Fitting a nanobody to YafO

The nanobody covers a patch of the mRNA interferase YafO where a helix, bearing both hydrophobic and charged side chains, runs alongside several loops.

Target sequence: MGVSVTVHKDVEFHEVAIVYAKLLEHWKRTALLPSVFGRDGQWEHNSRTLDSNIYKLHIRMPDEIPWEKYKPQIDRYSDNYLVYVQHWMDSKSFQVISIMSPKAHELAKTSFLTELERRAEEFHSI

Starting nanobody: QVQLQESGGGLVQPGGSLRLSCAASGTPEIIVRMGWYRQAPGKERELVASIFMERLTKYAESVEGRFTISRDNVKNTLYLQMNSLKPEDTAMYYCRDMDSKSWGQGTQVTVSS

Predicted starting complex, target first:
Amino acid sequence: MGVSVTVHKDVEFHEVAIVYAKLLEHWKRTALLPSVFGRDGQWEHNSRTLDSNIYKLHIRMPDEIPWEKYKPQIDRYSDNYLVYVQHWMDSKSFQVISIMSPKAHELAKTSFLTELERRAEEFHSI
Amino acid sequence: QVQLQESGGGLVQPGGSLRLSCAASGTPEIIVRMGWYRQAPGKERELVASIFMERLTKYAESVEGRFTISRDNVKNTLYLQMNSLKPEDTAMYYCRDMDSKSWGQGTQVTVSS
Repeated sequence: MGVSVTVHKDVEFHEVAIVYAKLLEHWKRTALLPSVFGRDGQWEHNSRTLDSNIYKLHIRMPDEIPWEKYKPQIDRYSDNYLVYVQHWMDSKSFQVISIMSPKAHELAKTSFLTELERRAEEFHSI
Repeated sequence: QVQLQESGGGLVQPGGSLRLSCAASGTPEIIVRMGWYRQAPGKERELVASIFMERLTKYAESVEGRFTISRDNVKNTLYLQMNSLKPEDTAMYYCRDMDSKSWGQGTQVTVSS
């Protein structure tokens, strides 16, 4: 079937990342949205992260209250991001490269995005 | 419409063990959080243990070290291994899908000499 999600060796919150990678794989395979997954997007004004195929998924952490099923994905905002990359050559291959929590929005205004680019390029060069 | 069915309750002496099971069916969606709750006569229903997916567990202080929650995602079954049982553990035990907030019907655990 082909969908594969791995976890970068430097990921934060490693145990959470392992679990959320399994959830990401399930979501990509089935389109069934987990209750802890929210708005999925990119840093639209940052060409380097766009060029690296980096996505930011709003998430609820395991200790937080998940979104109600009826709330549309596009309306599910949080200040925690699951950051993942889609491989440039294999559209079914993904990697979780970071969990940004707490205050993900503030962290995204720093040079941390450069670290995300580095992790993404490691994944792309397999 | 998730359906939850508990089993494994019974009468046991202090110090004994029981294993509760909860079979989940009726949904194609992955159930991310499941838990066991209990309710003793005259008391409010309380969380005993929860599990996120098959890995991240939490326990009430009163049962930590004695109870173990686990989950078999292939069988879609939640378990509670209860060791070193005390009379204070006597209650109706309920399985819960914490995402949909659905409850099972409960299984009685009675710890008595």

The structures and binding effects described here, however plausible, are computed rather than measured. Numbering is sequential along each chain, with no antibody scheme.

At the start, the nanobody's CDR1 and CDR2 loops lay hydrophobic side chains over target Val19 and Leu23, with salt bridges around them, while CDR3 hydrogen-bonds to target Ser35. Each mutant is built from the working design, initially this nanobody, and compared with it.

1. Does the Glu29→Pro, Phe52→Gln mutant bind YafO more tightly than the working design? Prediction: no, far less tightly. Glu29 normally pairs with target Lys69, while Phe52 sits among target Val19, Tyr20, Val36 and Pro62. The mutant has no reliable pose. Polar glutamine probably suits that hydrophobic cluster poorly, though proline may also contribute.

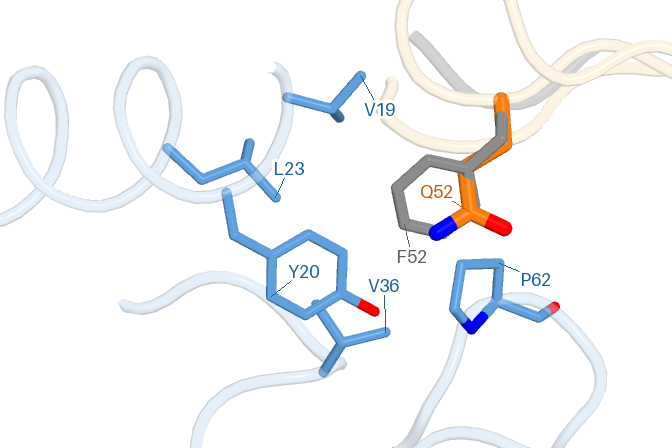
Phe52→Gln is overlaid on the earlier pose, with the old side chain gray, the new one orange, and target Val19, Tyr20, Leu23, Val36 and Pro62 blue. These views use one predicted model apiece and draw its polar contacts as dashes; the discussion ignores those that don't recur across predictions.

2. Is binding better after Glu29→Val, Ile30→Gln and Lys58→His? Prediction: no, it is much worse. Ile30 ordinarily rests on target Leu23 and His26, whereas Lys58 only grazes target Asp63. The mutant cannot be placed with confidence, perhaps because a hydrophobic contact turns polar as Glu29's charge disappears.

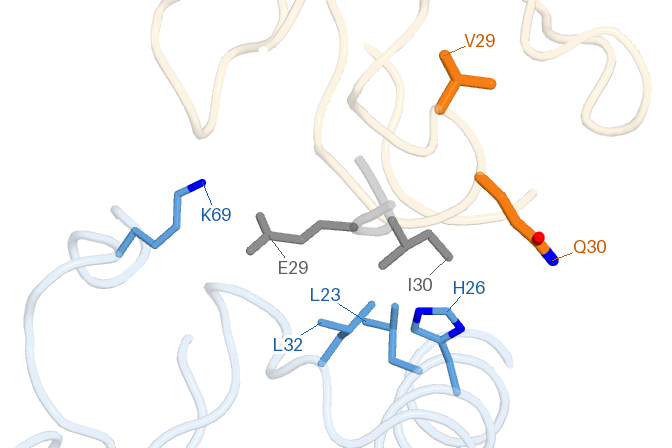
Ile30→Gln and Glu29→Val are overlaid on the earlier pose beside target Leu23, His26, Leu32 and Lys69.

3. Before ordering Arg33→Ser with Glu54→Gln, should we expect binding to suffer? Prediction: yes, badly. Arg33 merely brushes target Glu64 and Pro66, but Glu54 forms a salt bridge with target Lys22 that neutral glutamine cannot reproduce. That may be why no convincing complex emerges.

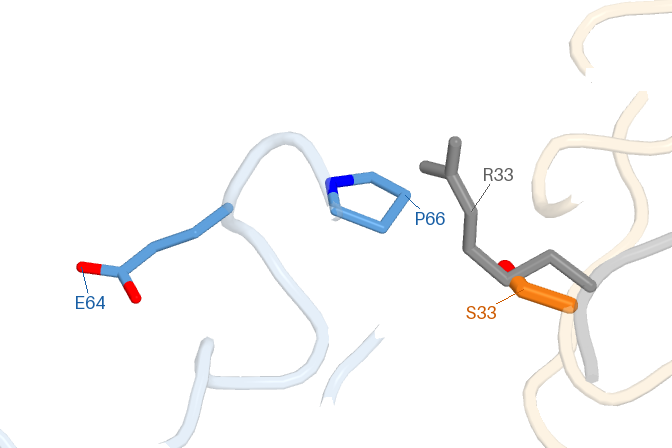
Arg33→Ser is shown with target Glu64 and Pro66.

4. Does the Phe52→Asn, Arg55→Leu mutant hold the target more tightly? Prediction: no, far less tightly. It gives up both the aromatic ring in the hydrophobic cluster and Arg55's salt bridge to target Glu15. Its pose is uncertain, but as in mutant 1, a polar residue at 52 is a plausible cause.

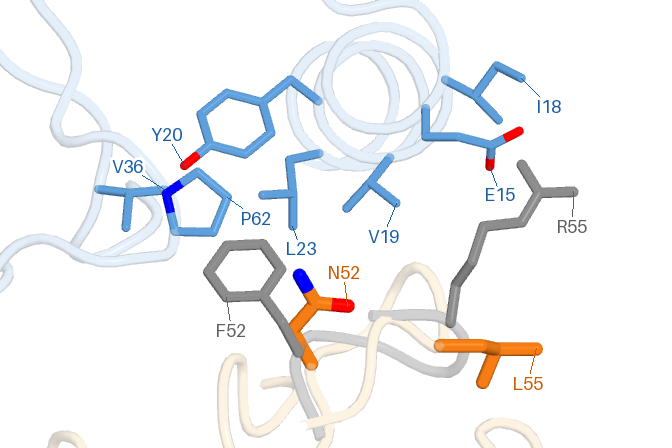
Phe52→Asn and Arg55→Leu are overlaid on the earlier pose near target Glu15, Val19, Tyr20 and Val36.

5. Is binding better after Arg55→Trp and Leu56→Arg, or not? Prediction: it is far worse. Leu56 lies against target Val19 and Pro62, where a charge would likely be costly to bury, and tryptophan adds bulk next door. Without a dependable pose, the two effects cannot be separated.

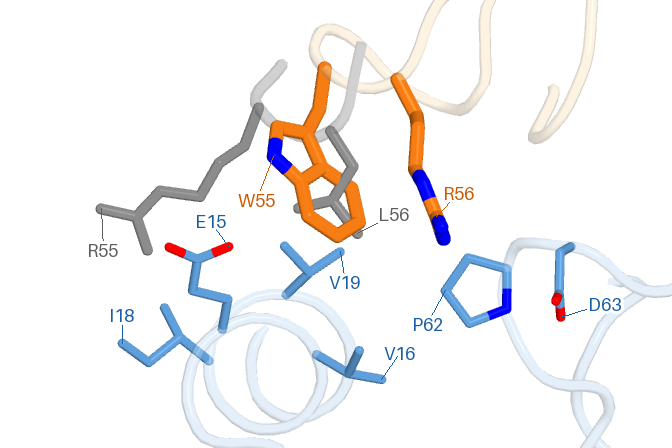
Arg55→Trp and Leu56→Arg appear with target Glu15, Ile18, Val19 and Pro62.

6. Would Arg33→Leu with Glu54→Asp hurt binding? Prediction: no, the pair is essentially neutral. Position 33 goes from a marginal contact to none that persists, and the shorter Asp54 still pairs with target Lys22. Little changes at the interface, and the starting nanobody remains the working design.

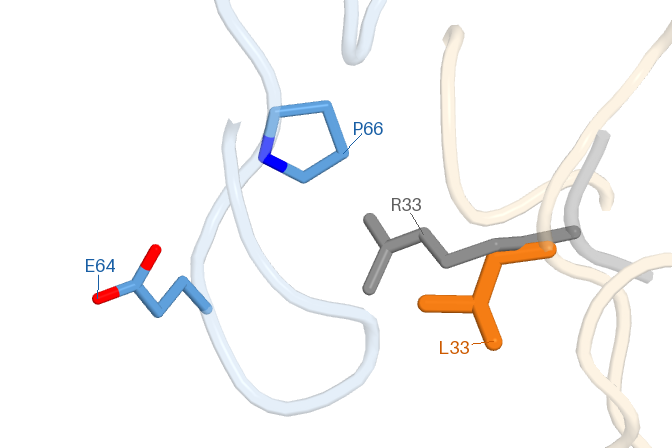
Arg33→Leu is shown with target Glu64 and Pro66.

7. Does the Glu29→Arg, Met53→Gly mutant bind more tightly? Prediction: no, much less tightly. Glycine removes the side chain covering target Val19 and Leu23, while arginine reverses the charge facing target Lys69. Either could explain the lack of a trustworthy pose.

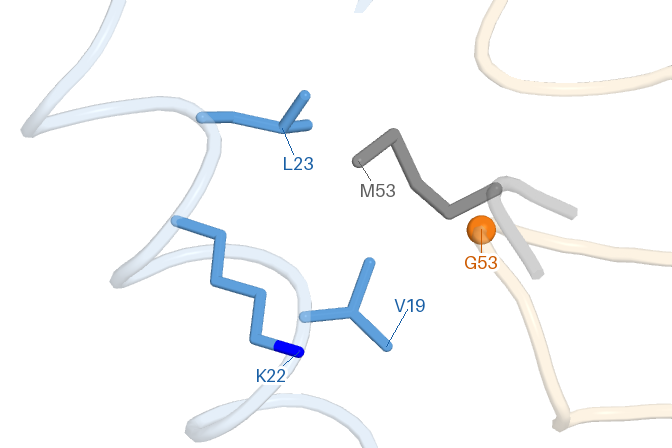
Met53→Gly appears with target Val19, Lys22 and Leu23.

8. Is binding better after Val32→Pro, Arg55→Pro and Lys58→Leu? Prediction: no, far worse. In the working design, Val32 touches target Leu23, and Arg55 lies along target Ile18 and Val19. Two prolines may distort the binding loops, though the mutant's placement is too uncertain to tell.

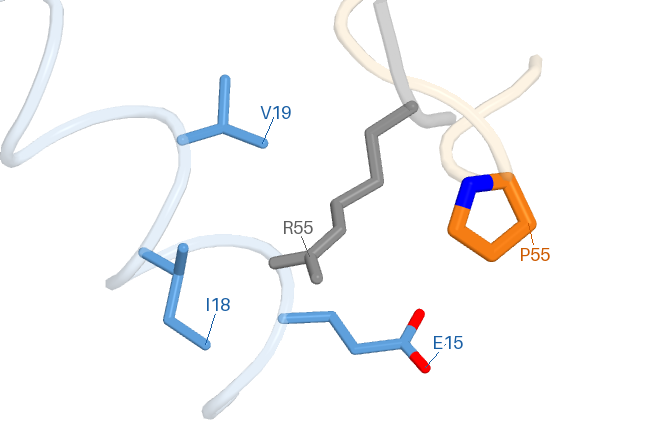
Arg55→Pro is shown with target Glu15, Ile18 and Val19.

9. If we order Glu29→Tyr with Arg33→Lys, does binding suffer? Prediction: no, it improves. Position 29 trades its salt bridge with target Lys69 for contact with target Leu32 and Leu33, a surface that plausibly suits an aromatic ring. Lys33 only skims target Pro62, though its contribution is not isolated. Both mutations enter the working design.

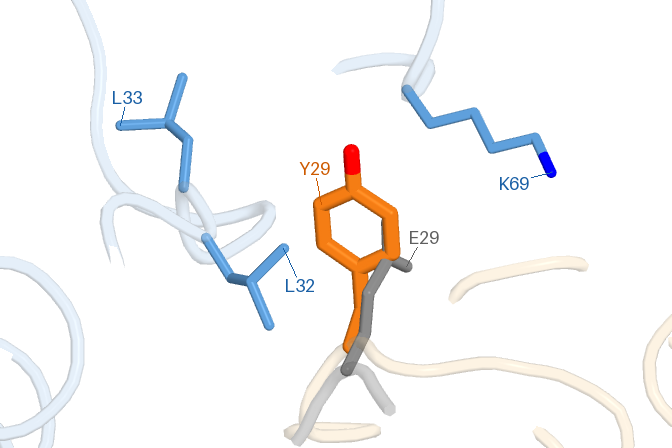
Glu29→Tyr appears with target Leu32, Leu33 and Lys69.

10. Does the Pro28→Lys, Glu54→Asp, Asp99→Glu mutant bind more tightly than this working design? Prediction: yes, more tightly. Lys28 settles against target Leu32, which proline hardly reaches, presumably using its long hydrocarbon stem. Asp54 keeps the salt bridge to target Lys22, and Glu99 keeps the hydrogen bond to target Ser35. All three are carried forward.

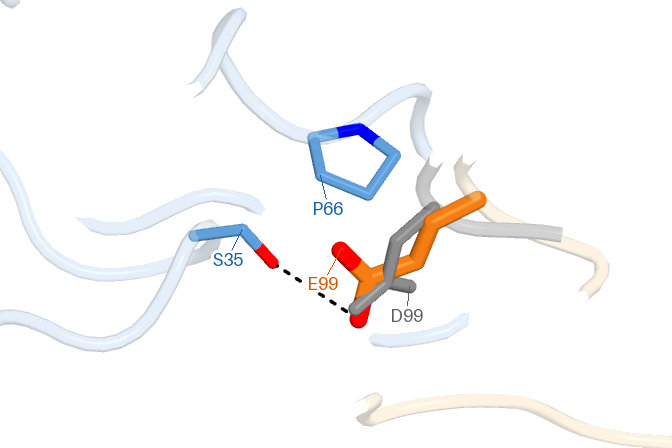
Asp99→Glu is shown with target Ser35 and Pro66.

11. Is binding better after Tyr29→Lys and Glu99→Asp? Prediction: no, much worse. Tyr29 by now rests on target Leu32 and Lys69, whereas lysine only grazes target Leu33 and Lys69, possibly repelled by the latter. Asp99 still bonds to target Ser35. Elsewhere, Lys28 loses target Leu32 and Arg55 loses target Glu15 and Ile18, and new contacts with target Val36 and Pro62 apparently do not compensate.

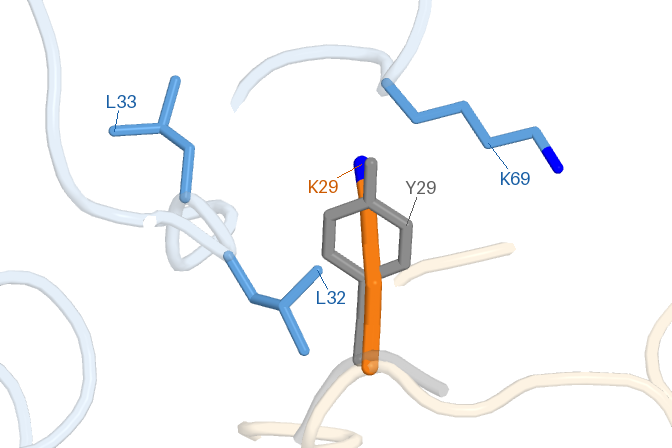
Tyr29→Lys appears with target Leu32, Leu33 and Lys69.

12. Would Thr27→Leu, Asp54→Gly and Arg55→Glu hurt binding? Prediction: yes, severely. Thr27 scarcely meets the target, but glycine removes the partner of target Lys22, and Glu55 puts an acid where arginine pairs with target Glu15. No reliable pose results, plausibly because the charges no longer match.

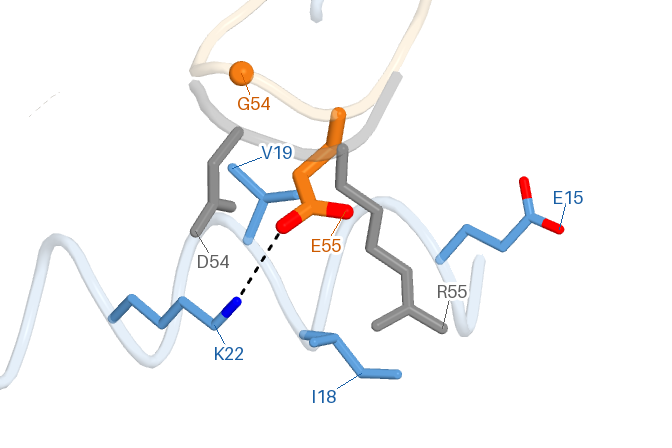
Arg55→Glu and Asp54→Gly are shown with target Glu15, Ile18, Val19 and Lys22.

13. Does the Met53→Val, Arg55→Ala mutant bind more tightly? Prediction: yes, it does. Compact Val53 still covers target Val19 and Leu23, while Val32 shifts from target Leu23 to Val36. Ala55 forfeits the salt bridge to target Glu15 and most of arginine's packing, but removes a positive charge close to target Lys22, which may offset the loss. Both mutations join the working design.

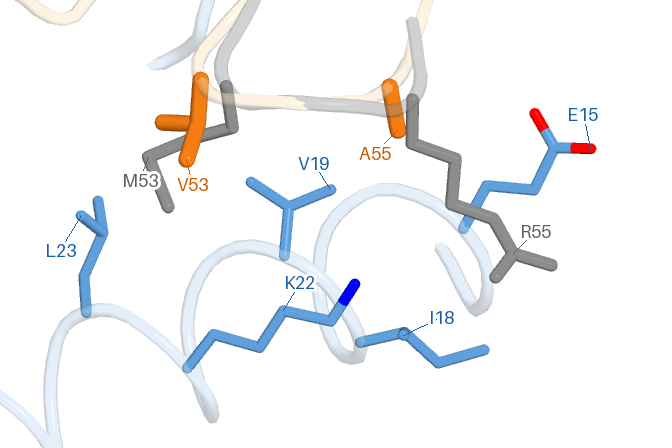
Met53→Val and Arg55→Ala appear with target Glu15, Val19, Lys22 and Leu23.

14. Is binding better after Lys28→Met, Ile30→Glu and Asp54→Tyr, or not? Prediction: it is far worse. A charge replaces the hydrophobic contact with target Leu23 and His26, and tyrosine cannot form a salt bridge with target Lys22. Both seem costly, but there is no credible pose to inspect.

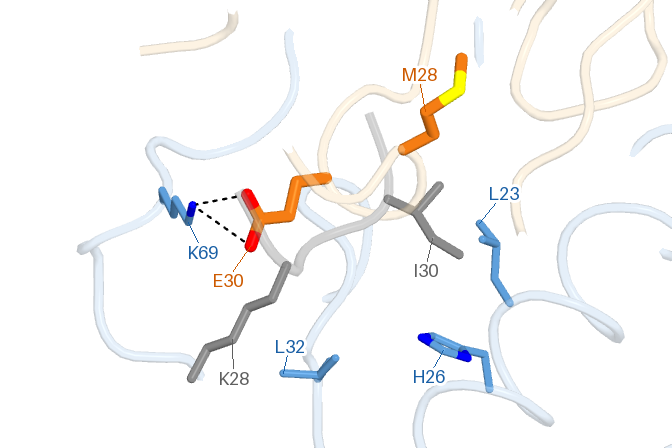
Ile30→Glu and Lys28→Met are shown with target Leu23, His26, Leu32 and Lys69.

15. Before ordering Lys28→Ile, Asp54→Glu and Leu56→Asn, should we expect harm to binding? Prediction: yes, a great deal. Leu56 now nestles among target Glu15, Val16, Val19 and Pro62. The mutant's position is unresolved, but polar asparagine probably fits this largely hydrophobic site poorly, echoing arginine in mutant 5.

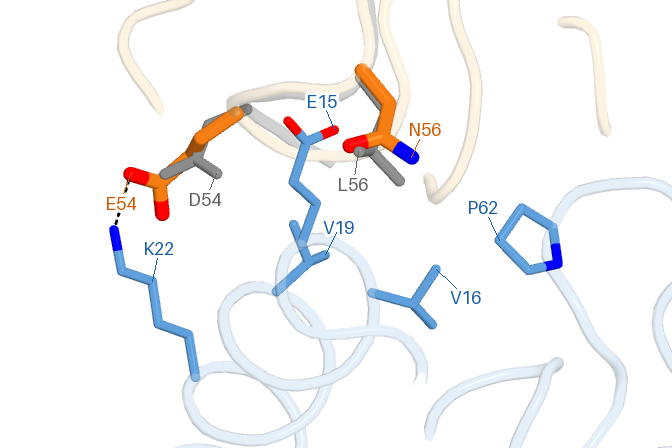
Leu56→Asn and Asp54→Glu appear with target Val16, Val19, Lys22 and Pro62.

16. Does the Val53→Met, Asp54→Glu, Glu99→Asp mutant bind more tightly? Prediction: no, less tightly. Met53 keeps the contacts with target Val19 and Leu23, and Asp99 keeps the bond to target Ser35. Glu54, however, only brushes target Lys22, so the missing salt bridge may account for part of the decline.

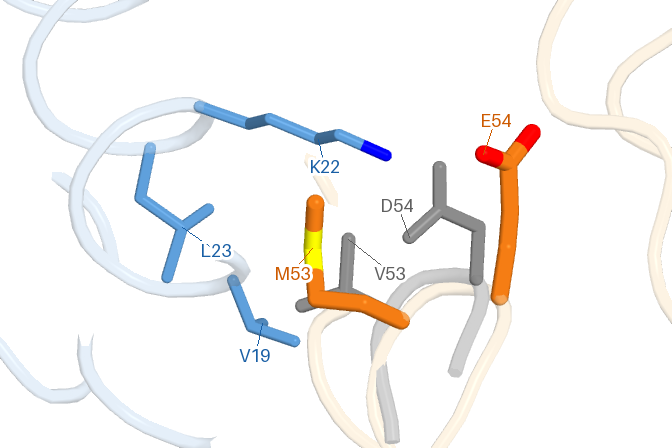
Val53→Met and Asp54→Glu are shown with target Val19, Lys22 and Leu23.

17. Is binding better after Ile30→Leu and Val53→Phe? Prediction: no, it is worse. Phe53 leaves target Val19 to lie across target Lys22, Leu23 and His26, while Leu30 exchanges target Leu23 for Pro34. Val32 also moves from target Val36 to Pro34, and Tyr29 loses target Leu32. The larger ring may be crowding CDR1 out of place.

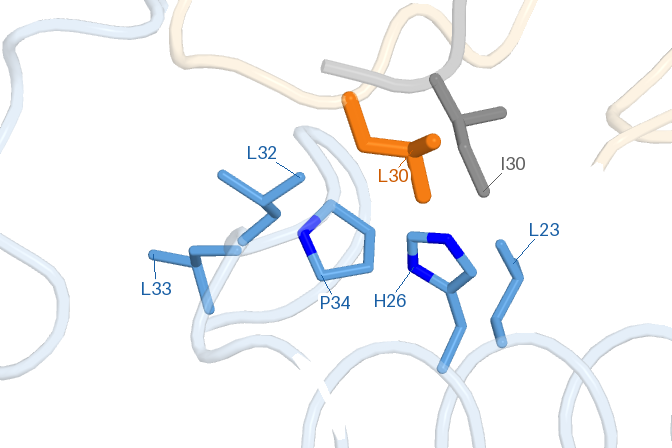
Ile30→Leu appears with target Leu23, His26 and Pro34.

18. Would Lys28→Pro with Asp54→Glu hurt binding? Prediction: yes, binding suffers. Pro28 still contacts target Leu32, Glu54 still pairs with target Lys22, and Tyr29 even gains target Leu33. The contacts do not explain this result, and the working design stands.

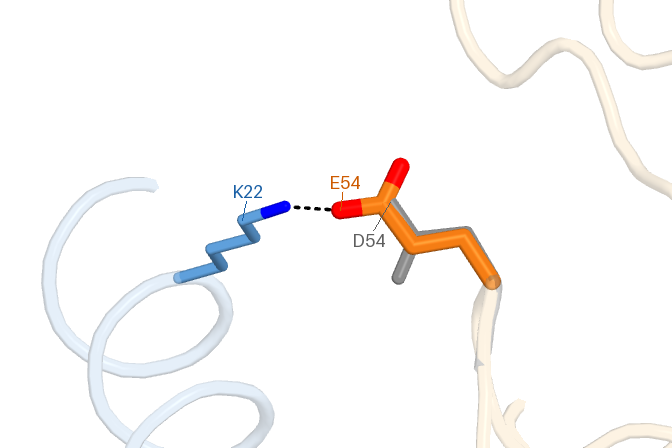
Asp54→Glu is shown with target Lys22.

The best design overall is mutant 13, predicted to bind far better than the start. It carries Pro28→Lys, Glu29→Tyr, Arg33→Lys, Met53→Val, Glu54→Asp, Arg55→Ala and Asp99→Glu.

Final nanobody: QVQLQESGGGLVQPGGSLRLSCAASGTKYIIVKMGWYRQAPGKERELVASIFVDALTKYAESVEGRFTISRDNVKNTLYLQMNSLKPEDTAMYYCRDMESKSWGQGTQVTVSS

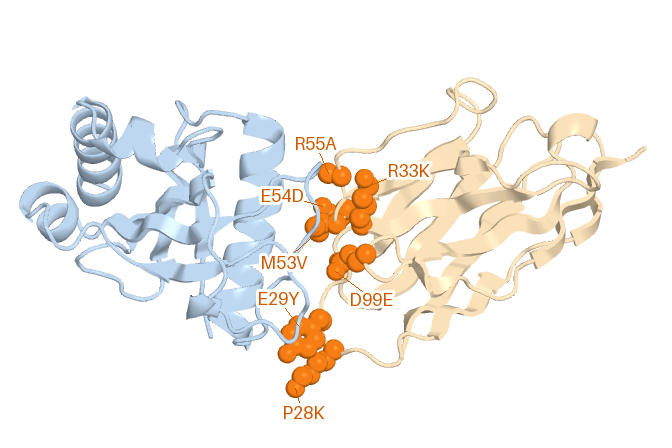
The whole final complex shows the target in pale blue and the nanobody in pale orange, with side chains that differ from the start as orange spheres.

What does YafO want from a binder? Because the mutations always come in groups, each position's preference is an inference. The predictions favor a hydrophobic core over the target's helix and neighboring loops: aromatic Phe52, with aliphatic Ile30, Val32, Leu56 and a compact Val53. Beside it, they favor Tyr29 and Lys28 against target Leu32, an acid at 54 (preferably aspartate) facing target Lys22, and a hydrogen-bonding acid at 99 for target Ser35. Position 55 can be as small as alanine, and position 33 makes little contact.

The predictions argue against polar or charged side chains at nanobody positions 30, 52 and 56, a positive charge at 29, glycine or a bulky ring at 53, prolines at 32 and 55, and losing the acid at 54.